User: The target is an Rrf2 family transcriptional regulator from an actinomycete, with this sequence: MISITAKAPYGISALVELALSPEGTPVPAAEIARKRGIPPQFLEQICATLRRAGLLVSQRGVKGGFRLAKPASEITALEVVEILDGSLGAGAEGVFRDAADAARAVLGKRTIEELAKSEAGGASPMYFI
The starting minibinder has this sequence: SNEEKRERLRAELRKEFGKAAEEIVEAMSGGGSMSDGLILELREMMREVFEAAIEKIVDRVFEEN

Backbone model:
Amino acid sequence: MISITAKAPYGISALVELALSPEGTPVPAAEIARKRGIPPQFLEQICATLRRAGLLVSQRGVKGGFRLAKPASEITALEVVEILDGSLGAGAEGVFRDAADAARAVLGKRTIEELAKSEAGGASPMYFI
Amino acid sequence: SNEEKRERLRAELRKEFGKAAEEIVEAMSGGGSMSDGLILELREMMREVFEAAIEKIVDRVFEEN
């Protein structure tokens, strides 16, 4: 069975925010939550999970926050979905496992970098307007 | 014909998956802060996910008979 909850979209949105930030610059969790409209307590849970999975690192201090632990080009939407919402097709049999595998292939082709570029380009990067 | 039966099954599966996809995107949009570009991209990604799953189900159902 394919199961995606609001955690995965919020997690993707948070990672996109970090991907759009200057390289190596941590972003405070409160700023991520504010910019992306993520409830702060929900973001706290999401960031803790992503850090534990090795997608984020935290930095302490006044200029602290979160930054990506690896390049946005190496973080797939599939990884984020499965870290936050659980493995797609877990426990599925027969055709439903095949369907979950097909869904996983689609998600595995999209990266946080690609999604961040789409947002930064305003959906029409070919224009200079 | 088999193509007509396939298309009817696709339509039923799209109806079920489309409801789920809309509910997820609507929940995200209710916050009002995610950009239109990212919302559209996530919506398209969800459509691609469901279409890939639908085609596997359809192929399996009609391949077995």
């Amino acid at each position: 069975m394919i199961s995606i909850t609001a955690k995965a979209p919020y997690g993707i949105s948070a990672l996109v925010e970090l991907a759009l930030s200057p390289e190596g610059t941590p972003v405070p969790a409160a700023e991520i939550a504010r910019k992306r409209g993520i409830p702060p307590q929900f973001l706290e849970q999401i960031c803790a999970t992503l850090r534990r999975a090795g997608l984020l690192v935290s930095q302490r201090g006044v200029k602290g926050g979160f930054r990506l632990a690896k390049p946005a080009s190496e973080i797939t939407a599939l990884e984020v979905v499965e870290i936050l919402d659980g493995s797609l097709g877990a426990g599925a049999e027969g055709v439903f496992r095949d369907a979950a595998d097909a869904a996983r292939a689609v998600l595995g082709k999209r990266t946080i970098e690609e999604l961040a570029k789409s947002e930064a380009g305003g959906a029409s990067p070919m224009y200079f307007i | 014909s088999n193509e007509e039966k396939r298309e009817r099954l696709r339509a039923e599966l799209r109806k079920e998956f489309g409801k789920a996809a809309e509910e997820i995107v609507e929940a995200m949009s209710g916050g009002g802060s995610m950009s239109d570009g990212l919302i559209l991209e996530l919506r398209e990604m969800m459509r691609e996910v469901f279409e890939a799953a639908i085609e596997k189900i359809v192929d399996r159902v009609f391949e077995e008979n």
The structures and the binding outcomes discussed here all come from a prediction model; none has been measured. First design: does Ala53→Leu + Lys56→Pro leave the target bound more firmly than the template, here the starting binder, does?

Model: No, less firmly, by prediction. Both positions are on the binder's second helix. In the template, Ala53 rests against target Ala99, and Lys56 lies along target Asp98 and Ala102. The new design has no reliable modelled pose, so its contacts can't be read. Proline commonly disrupts the middle of a helix, which may be the trouble, but the two swaps aren't separated. The template stays as it was.

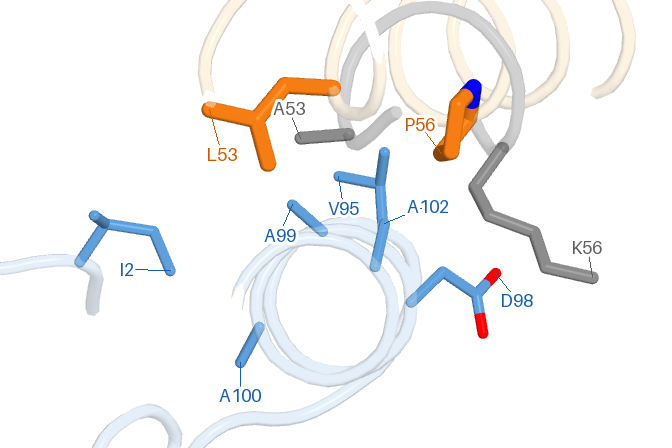
Ala53→Leu and Lys56→Pro near target Val95, Asp98, Ala99 and Ala102, with the old side chains gray, the new ones orange and the target's residues blue. Here and below, any dashes link polar atoms that lie close in one sampled model; the text follows the consensus of the predictions, so the two can differ.

User: What verdict would you give Ser33→Arg + Met34→Thr + Glu41→Asp + Arg60→Met?

Model: Unfavourable; predicted binding goes down. In the template, loop residue Ser33 sits against target Arg36, and Met34 beside it only grazes target Pro9, Ser13 and Arg36. On the second helix, Glu41 forms a salt bridge with target Arg110, and Arg60 forms one with target Asp98. The new pose is too uncertain to show what replaces these. One plausible problem is Arg33, which brings positive charge towards target Arg36, though four swaps came together. None is kept.

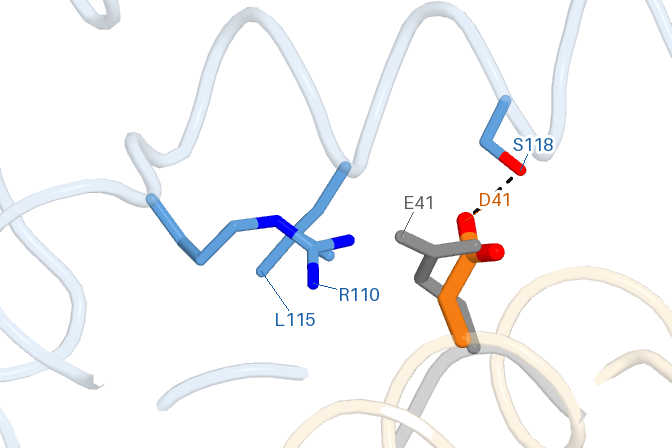
Glu41→Asp near target Arg110, Leu115 and Ser118.

User: If Met34→Pro + Met45→Leu were adopted, would it be worth keeping for binding?

Model: Yes, predicted binding improves with it, and both swaps enter the template. Pro34, in the loop, makes only light contact with target Lys35 and Arg36. On the second helix, Met45 touched target Ala77, Leu107 and Arg110, while Leu45 keeps only Leu107. Contacts shrink, so they don't explain the gain. Proline may help by stiffening the loop, but that is an inference, and nothing here isolates it.

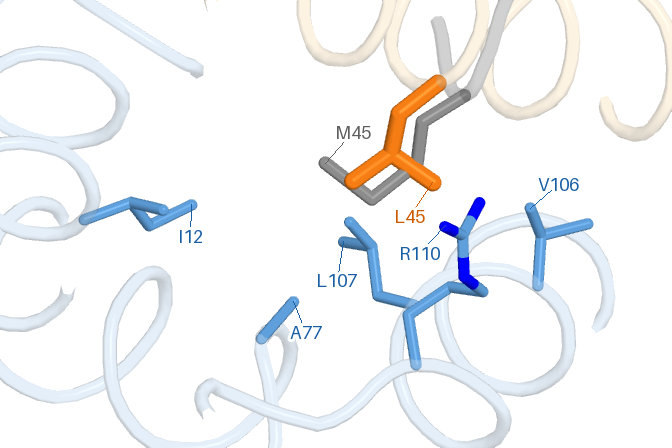
Met45→Leu near target Ala77, Leu107 and Arg110.

User: Is the effect of Leu38→Glu + Ile57→Leu on affinity positive, negative or null?

Model: Negative, and strongly so, according to the prediction. Leu38, early in the second helix, nestles against target Ser13, Val16 and Glu119. Ile57, near that helix's far end, covers target Val95, Phe96 and Ala99. The model finds no dependable pose for the pair of swaps. Glu38 would put a negative charge close to target Glu119, a likely source of repulsion, but the share owed to Leu57 is unknown. Leu38 and Ile57 remain.

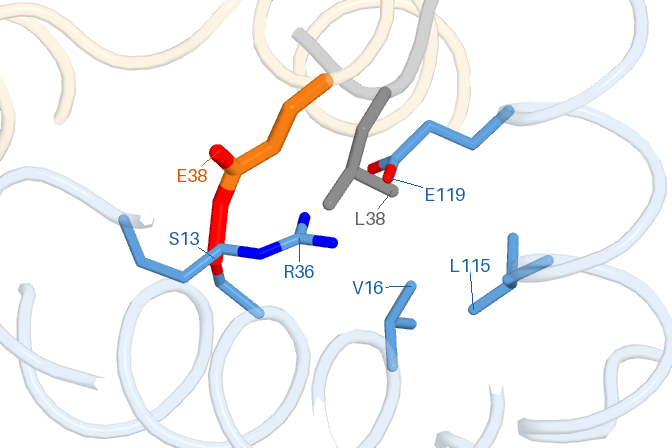
Leu38→Glu near target Ser13, Val16 and Glu119.

User: How does Gly31→Arg + Leu38→Phe + Phe50→Tyr stack up against the template?

Model: Ahead of it in predicted binding, so all three swaps carry forward. At the end of the first helix, Gly31 barely met target Gly37; Arg31 lies firmly against it. Phe38 keeps Leu38's contacts with target Ser13, Val16 and Glu119 and adds Ile12. Tyr50 shows no steady contact, where Phe50 had brushed target Ile2, and binder Ile24 lets go of target Ile4. The larger aromatic surface at 38 is a reasonable explanation, though the swaps were made together.

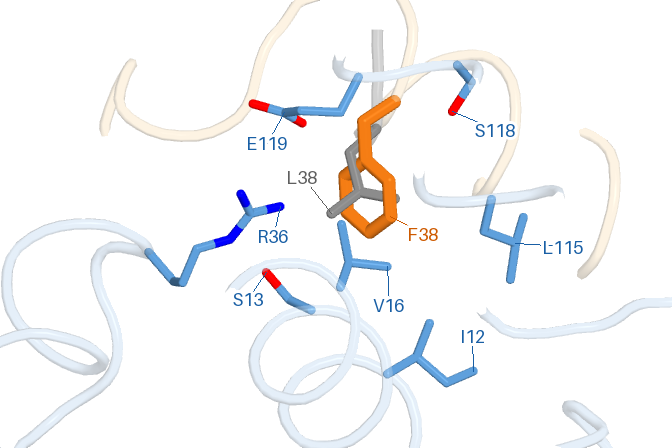
Leu38→Phe near target Ile12, Ser13, Val16 and Glu119.

User: Is the Ile57→Tyr + Arg60→Val design expected to keep, gain or lose binding?

Model: Likely to keep it: the prediction puts it about level, and the template is unchanged. Tyr57 holds the same target residues as Ile57, namely Val95, Phe96 and Ala99. Val60 still lies against target Val95 and Asp98 but gives up Arg60's salt bridge with Asp98. Elsewhere, binder Tyr50 gains target Ile2, while Arg31 loses Gly37 and Ser35 loses its packing on Glu119. Tyrosine is probably tolerated because its ring still offers a broad nonpolar face.

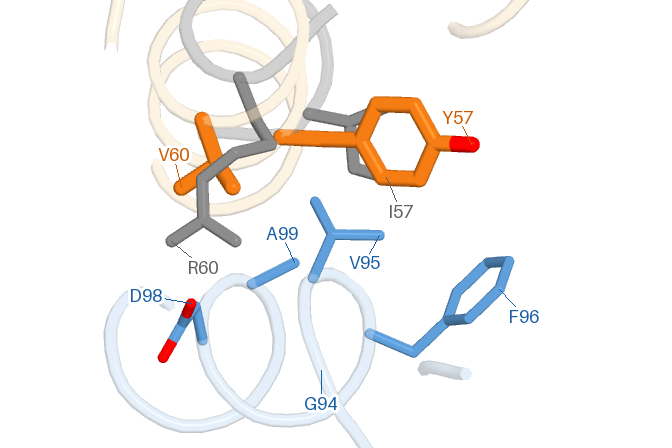
Ile57→Tyr and Arg60→Val near target Val95, Phe96, Asp98 and Ala99.

User: Does Glu16→Val + Glu41→Asp + Leu42→His + Ile57→Lys leave the target bound more firmly than the template does?

Model: No, far less firmly, by prediction. Glu16, on the first helix, has no steady target contact. The other three sit on the second: Glu41 pairs with target Arg110 and touches Ser118, Leu42 rests on target Pro9 and Ile12, and Ile57 covers Val95, Phe96 and Ala99. No trustworthy pose emerges for the new design. Lys57 would set a charge against that largely nonpolar patch, a probable cost, but the blame can't be divided among four swaps. All are dropped.

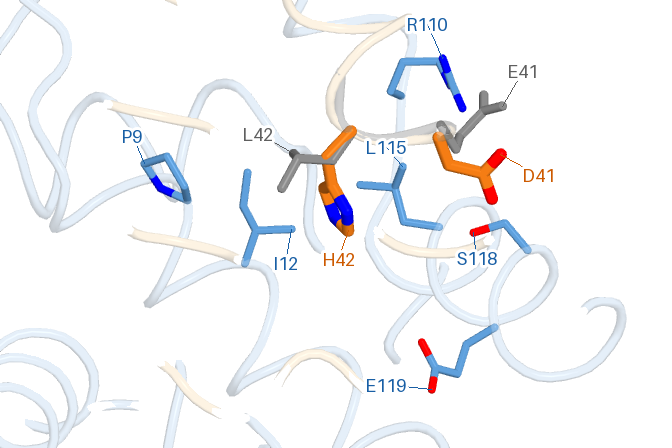
Glu41→Asp and Leu42→His, laid onto the earlier design's pose, near target Pro9, Ile12, Arg110 and Ser118.

User: What verdict would you give Ala27→Glu + Val49→Ala?

Model: Neutral; predicted binding is flat, and neither swap is adopted. Position 27, on the first helix, has no steady target contact with either residue. On the second helix, Ala49 meets the same target residues as Val49: Ala103, Val106 and Leu107. Binder Glu41 also gains target Leu115, and Leu45 gains Val106. Alanine seems large enough for this spot, which would fit the level result.

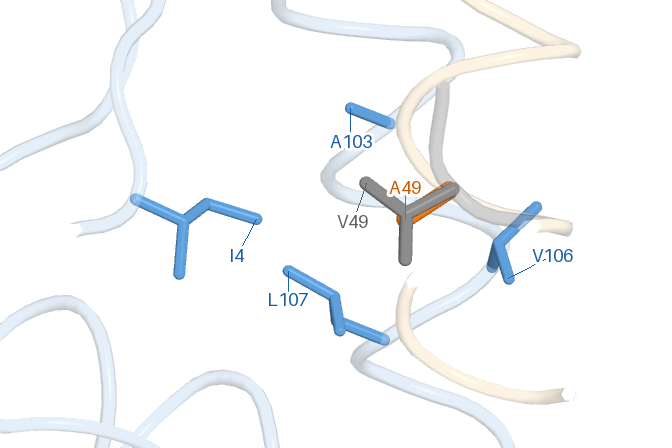
Val49→Ala near target Ala103, Val106 and Leu107.

User: If Ser33→Gly + Val49→Ala + Lys56→Ala were adopted, would it be worth keeping for binding?

Model: Not especially; predicted binding barely changes, and the template stays put. Gly33 lightly touches target Lys35, Arg36 and Gly37, where Ser33 brushed Lys35 and Glu119. Ala49 again matches Val49's contacts. Ala56 stays on target Asp98 but loses Ala99. Binder Arg31 picks up target Pro39 and Tyr50 picks up Ile2, while Ser35 loses packing on Glu119 and Ile57 loses Phe96. These small gains and losses may simply offset one another.

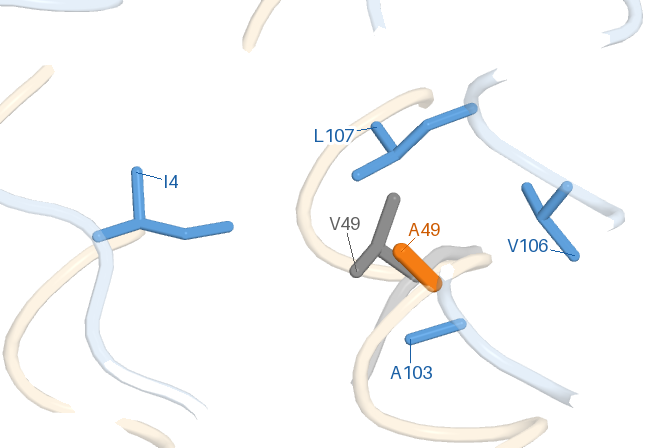
Val49→Ala near target Ile4, Ala103, Val106 and Leu107.

User: Is the effect of Ser35→Asp + Glu41→Arg + Lys56→Tyr on affinity positive, negative or null?

Model: Negative, by a wide margin, in the prediction. Ser35, where the loop meets the second helix, packs against target Glu119 and hydrogen-bonds to it through the binder's own backbone. Glu41 pairs with target Arg110, and Lys56 lies on target Asp98 and Ala99. The model offers no firm pose for the replacements. Asp35 would face target Glu119 and Arg41 would face target Arg110, so like charges probably repel at both places. Tyr56's part is unclear. Nothing is carried forward.

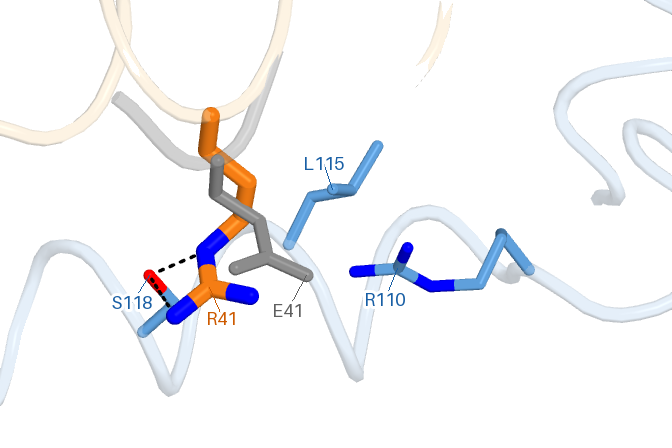
Glu41→Arg near target Arg110, Leu115 and Ser118.

User: How does Met28→Ile + Ser33→Lys + Ala53→Gly + Ile57→Leu stack up against the template?

Model: Behind it in predicted binding, so the template is kept. Ile28, on the first helix, retains target Pro9 and Tyr10, and Leu57 retains Val95, Phe96 and Ala99. Lys33 settles on target Lys35, Arg36 and Gly37. Gly53 has only faint contact with target Ile2, Ala99 and Ala102, whereas Ala53 sat squarely on Ala99. Binder Tyr50 gains target Ile2, and Leu42 loses Pro9. Lys33's positive charge beside target Lys35 and Arg36 is a likely burden, but no single swap is isolated.

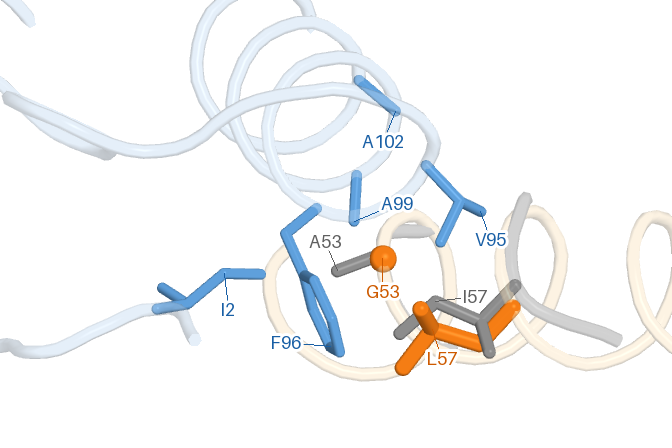
Ile57→Leu and Ala53→Gly near target Ile2, Val95, Phe96, Ala99 and Ala102.

User: Is the Val25→Ile + Ser33→Gly design expected to keep, gain or lose binding?

Model: Likely to gain binding, on the prediction, and both swaps join the template. Position 25, on the first helix, has no steady target contact before or after. Gly33 still touches its surroundings only lightly: target Lys35, Arg36, Gly37 and Glu119. The clearer change is next door, where binder Arg31's side chain now hydrogen-bonds to the backbone of target Gly37 and rests on Pro39 instead of packing against Gly37. Small, flexible glycine may give Arg31 room to do this.

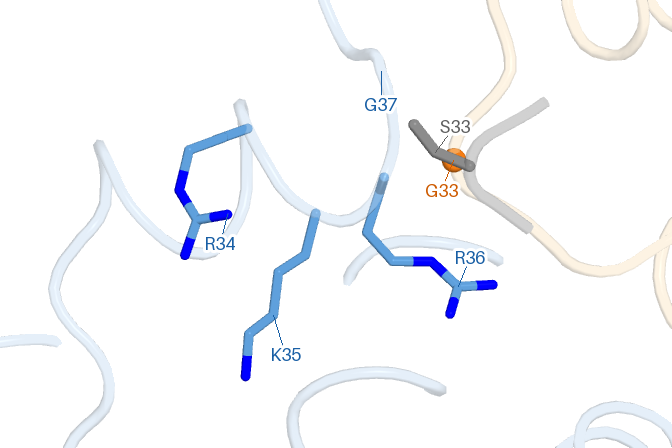
Ser33→Gly near target Lys35, Arg36 and Gly37.

User: Does Ala27→Glu + Asp36→Glu + Val49→Ala leave the target bound more firmly than the template does?

Model: Yes, more firmly, by prediction, and all three swaps are carried forward. Glu27 now grazes target Tyr10. Position 36, at the start of the second helix, has no steady target contact as either acid. Ala49 once more keeps Val49's hold on target Ala103, Val106 and Leu107. The contacts hardly move, so they don't account for the gain, and it can't be assigned to any one swap.

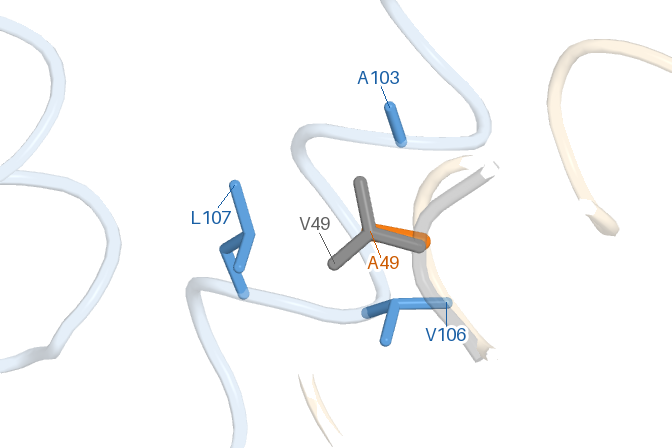
Val49→Ala near target Ala103, Val106 and Leu107.

User: What verdict would you give Phe38→Ala + Arg60→Ala?

Model: Unfavourable; predicted binding drops sharply. Phe38 covers target Ile12, Ser13, Val16 and Glu119, but Ala38 only brushes Glu119. Ala60 still rests on target Val95, as Arg60 did. Binder Ser35 also loses its hydrogen bonds to target Glu119, while Met28 gains Ser13 and Arg31 gains Gly37. The loss of the big aromatic side chain at 38 looks like the main cost, though Ala60 came with it. Phe38 and Arg60 stay.

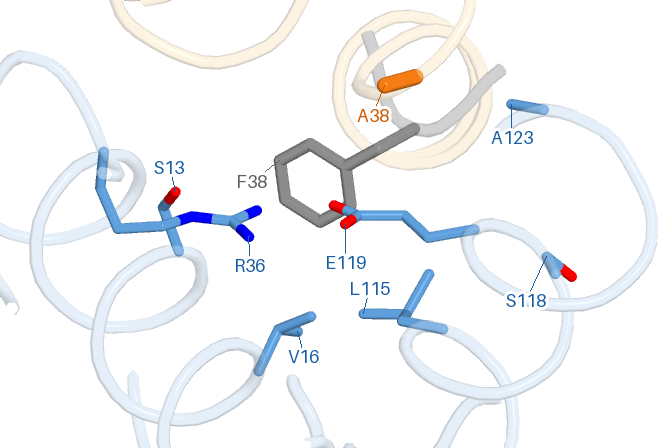
Phe38→Ala near target Ser13, Val16 and Glu119.

User: If Glu12→Arg + Ala20→His + Ser29→Arg + Glu41→Ala were adopted, would it be worth keeping for binding?

Model: Yes, predicted binding improves with it, and the template takes on all four. Positions 12, 20 and 29 are on the first helix; Arg12 and Arg29 make no steady target contact. His20's side chain hydrogen-bonds to the backbone of target Ile4, which Ala20 merely touched. Ala41, on the second helix, gives up the salt bridge with target Arg110 and only skims Leu115 and Ser118. The new polar contact from His20 may outweigh that loss, but the swaps weren't tested apart.

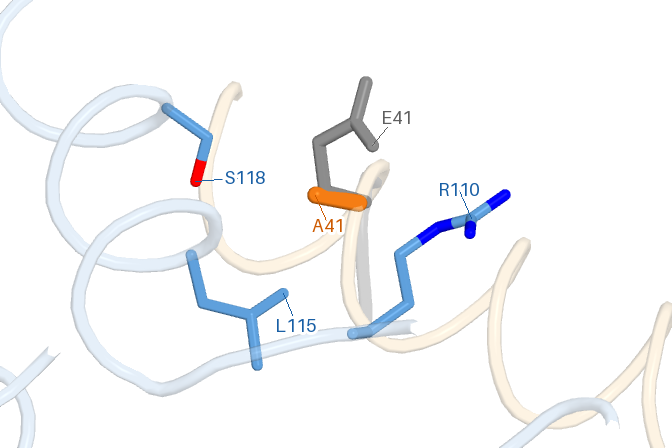
Glu41→Ala near target Arg110, Leu115 and Ser118.

User: Is the effect of Ala41→Ser + Leu42→Phe + Ala49→Met + Ala53→Leu on affinity positive, negative or null?

Model: Negative, and heavily so, in the prediction, so the template is unchanged. Some contacts actually grow: Met49 adds target Ile4, Leu53 adds Ile2, and Ser41 lightly touches Glu119 as well as Leu115 and Ser118. Yet Phe42 keeps target Pro9 and loses Ile12. On the first helix, binder Ala21 loses target Ile4, and Ile24 loses Thr5 and Ala6. The bulkier side chains probably crowd a close-fitting interface, though which matters most is unresolved.

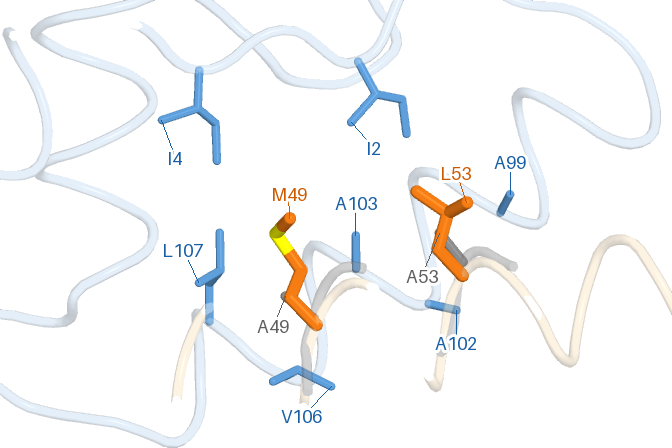
Ala49→Met and Ala53→Leu near target Ile2, Ile4, Ala99, Ala103, Val106 and Leu107.

User: How does Leu42→Gln + Met46→Lys stack up against the template?

Model: Behind it in predicted binding, and neither swap is kept. Both positions are on the second helix. Gln42 stays on target Pro9 and Ile12, and its side chain gains a hydrogen bond to the backbone of Pro9. Lys46 still lies on target Ile4, as Met46 did, but binder Ala21 loses that residue. Placing polar and charged groups against nonpolar target side chains probably costs more than the new hydrogen bond returns.

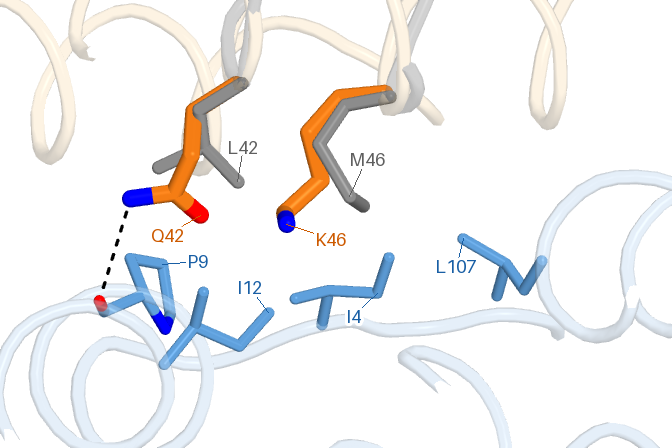
Leu42→Gln and Met46→Lys near target Ile4, Pro9 and Ile12.

User: Is the Lys15→Arg + Gly37→Ala + Met46→Leu + Glu51→Asn design expected to keep, gain or lose binding?

Model: Likely to keep it; the prediction is about level, and the template stands. Position 15 on the first helix and position 51 on the second have no steady target contact before or after. Ala37, early in the second helix, packs against target Gly122, where Gly37 just touched Ser118. Leu46 holds target Ile4 as Met46 did. One nonpolar side chain replacing another at 46 fits the flat result.

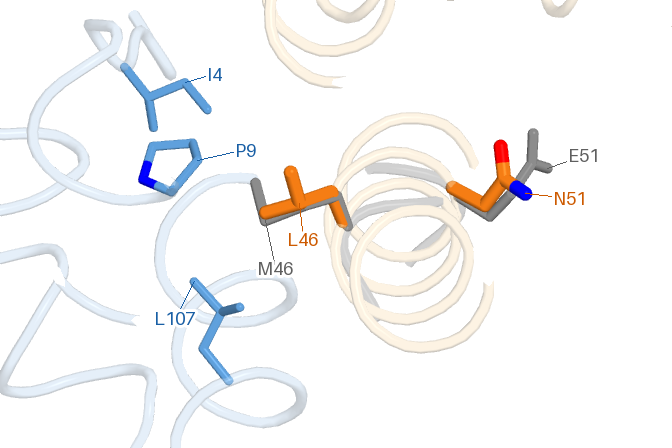
Met46→Leu and Glu51→Asn near target Ile4, Pro9 and Leu107.

User: Which design is best overall, and how does it compare with the start?

Model: The best is the template that took on Glu12→Arg + Ala20→His + Ser29→Arg + Glu41→Ala, on top of the swaps kept before it. It is predicted to bind far better than the starting binder, with a confident modelled interface. Its sequence: SNEEKRERLRARLRKEFGKHAEEIIEEMRGRGGPSEGFILALRELMREAYEAAIEKIVDRVFEEN

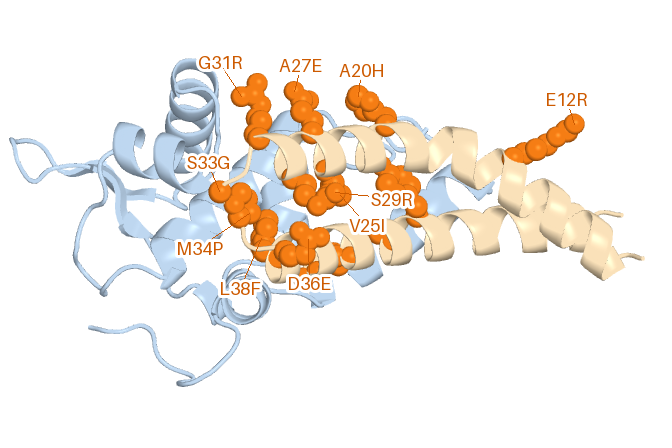
The whole final complex, with the target pale blue, the binder pale orange and the side chains that differ from the start shown as orange spheres.

User: What does this target want from a binder?

Model: The predictions favor a snug, mostly nonpolar second helix. Position 38 needs a large nonpolar side chain: Phe was in a design that gained, while Glu and Ala were each in designs that fell far back. Leu suits 42, facing target Pro9 and Ile12; His, Phe and Gln all appeared in losing combinations. Position 46, against target Ile4, accepts Met or Leu, and Lys there came with a loss.

Further along, small residues fit best. Ala serves at 49 and 53; Met at 49, and Leu or Gly at 53, appeared only in designs that lost ground. Ile57 suits target Val95, Phe96 and Ala99. Tyr is tolerated there, Lys is a poor prospect, and Leu remains doubtful because it was never tried alone.

Polar groups help at the edges. His20 reaches the backbone of target Ile4, and Arg31 works around target Gly37 and Pro39. Arg60 can pair with target Asp98, though Val there left predicted binding level in a paired swap. The salt bridge from Glu41 to target Arg110 seems dispensable, since Ala41 belongs to the best design.

In the loop, keep 33 small and uncharged, since Arg and Lys beside target Lys35 and Arg36 both came with losses. Pro34 is favored, and Ser35 should stay to hold target Glu119. Above all, avoid like charges facing each other, charge on the nonpolar patches, extra bulk where the helices pack closely, and proline in the middle of the second helix. Most swaps were tested in groups, so these are leanings to test, not settled rules.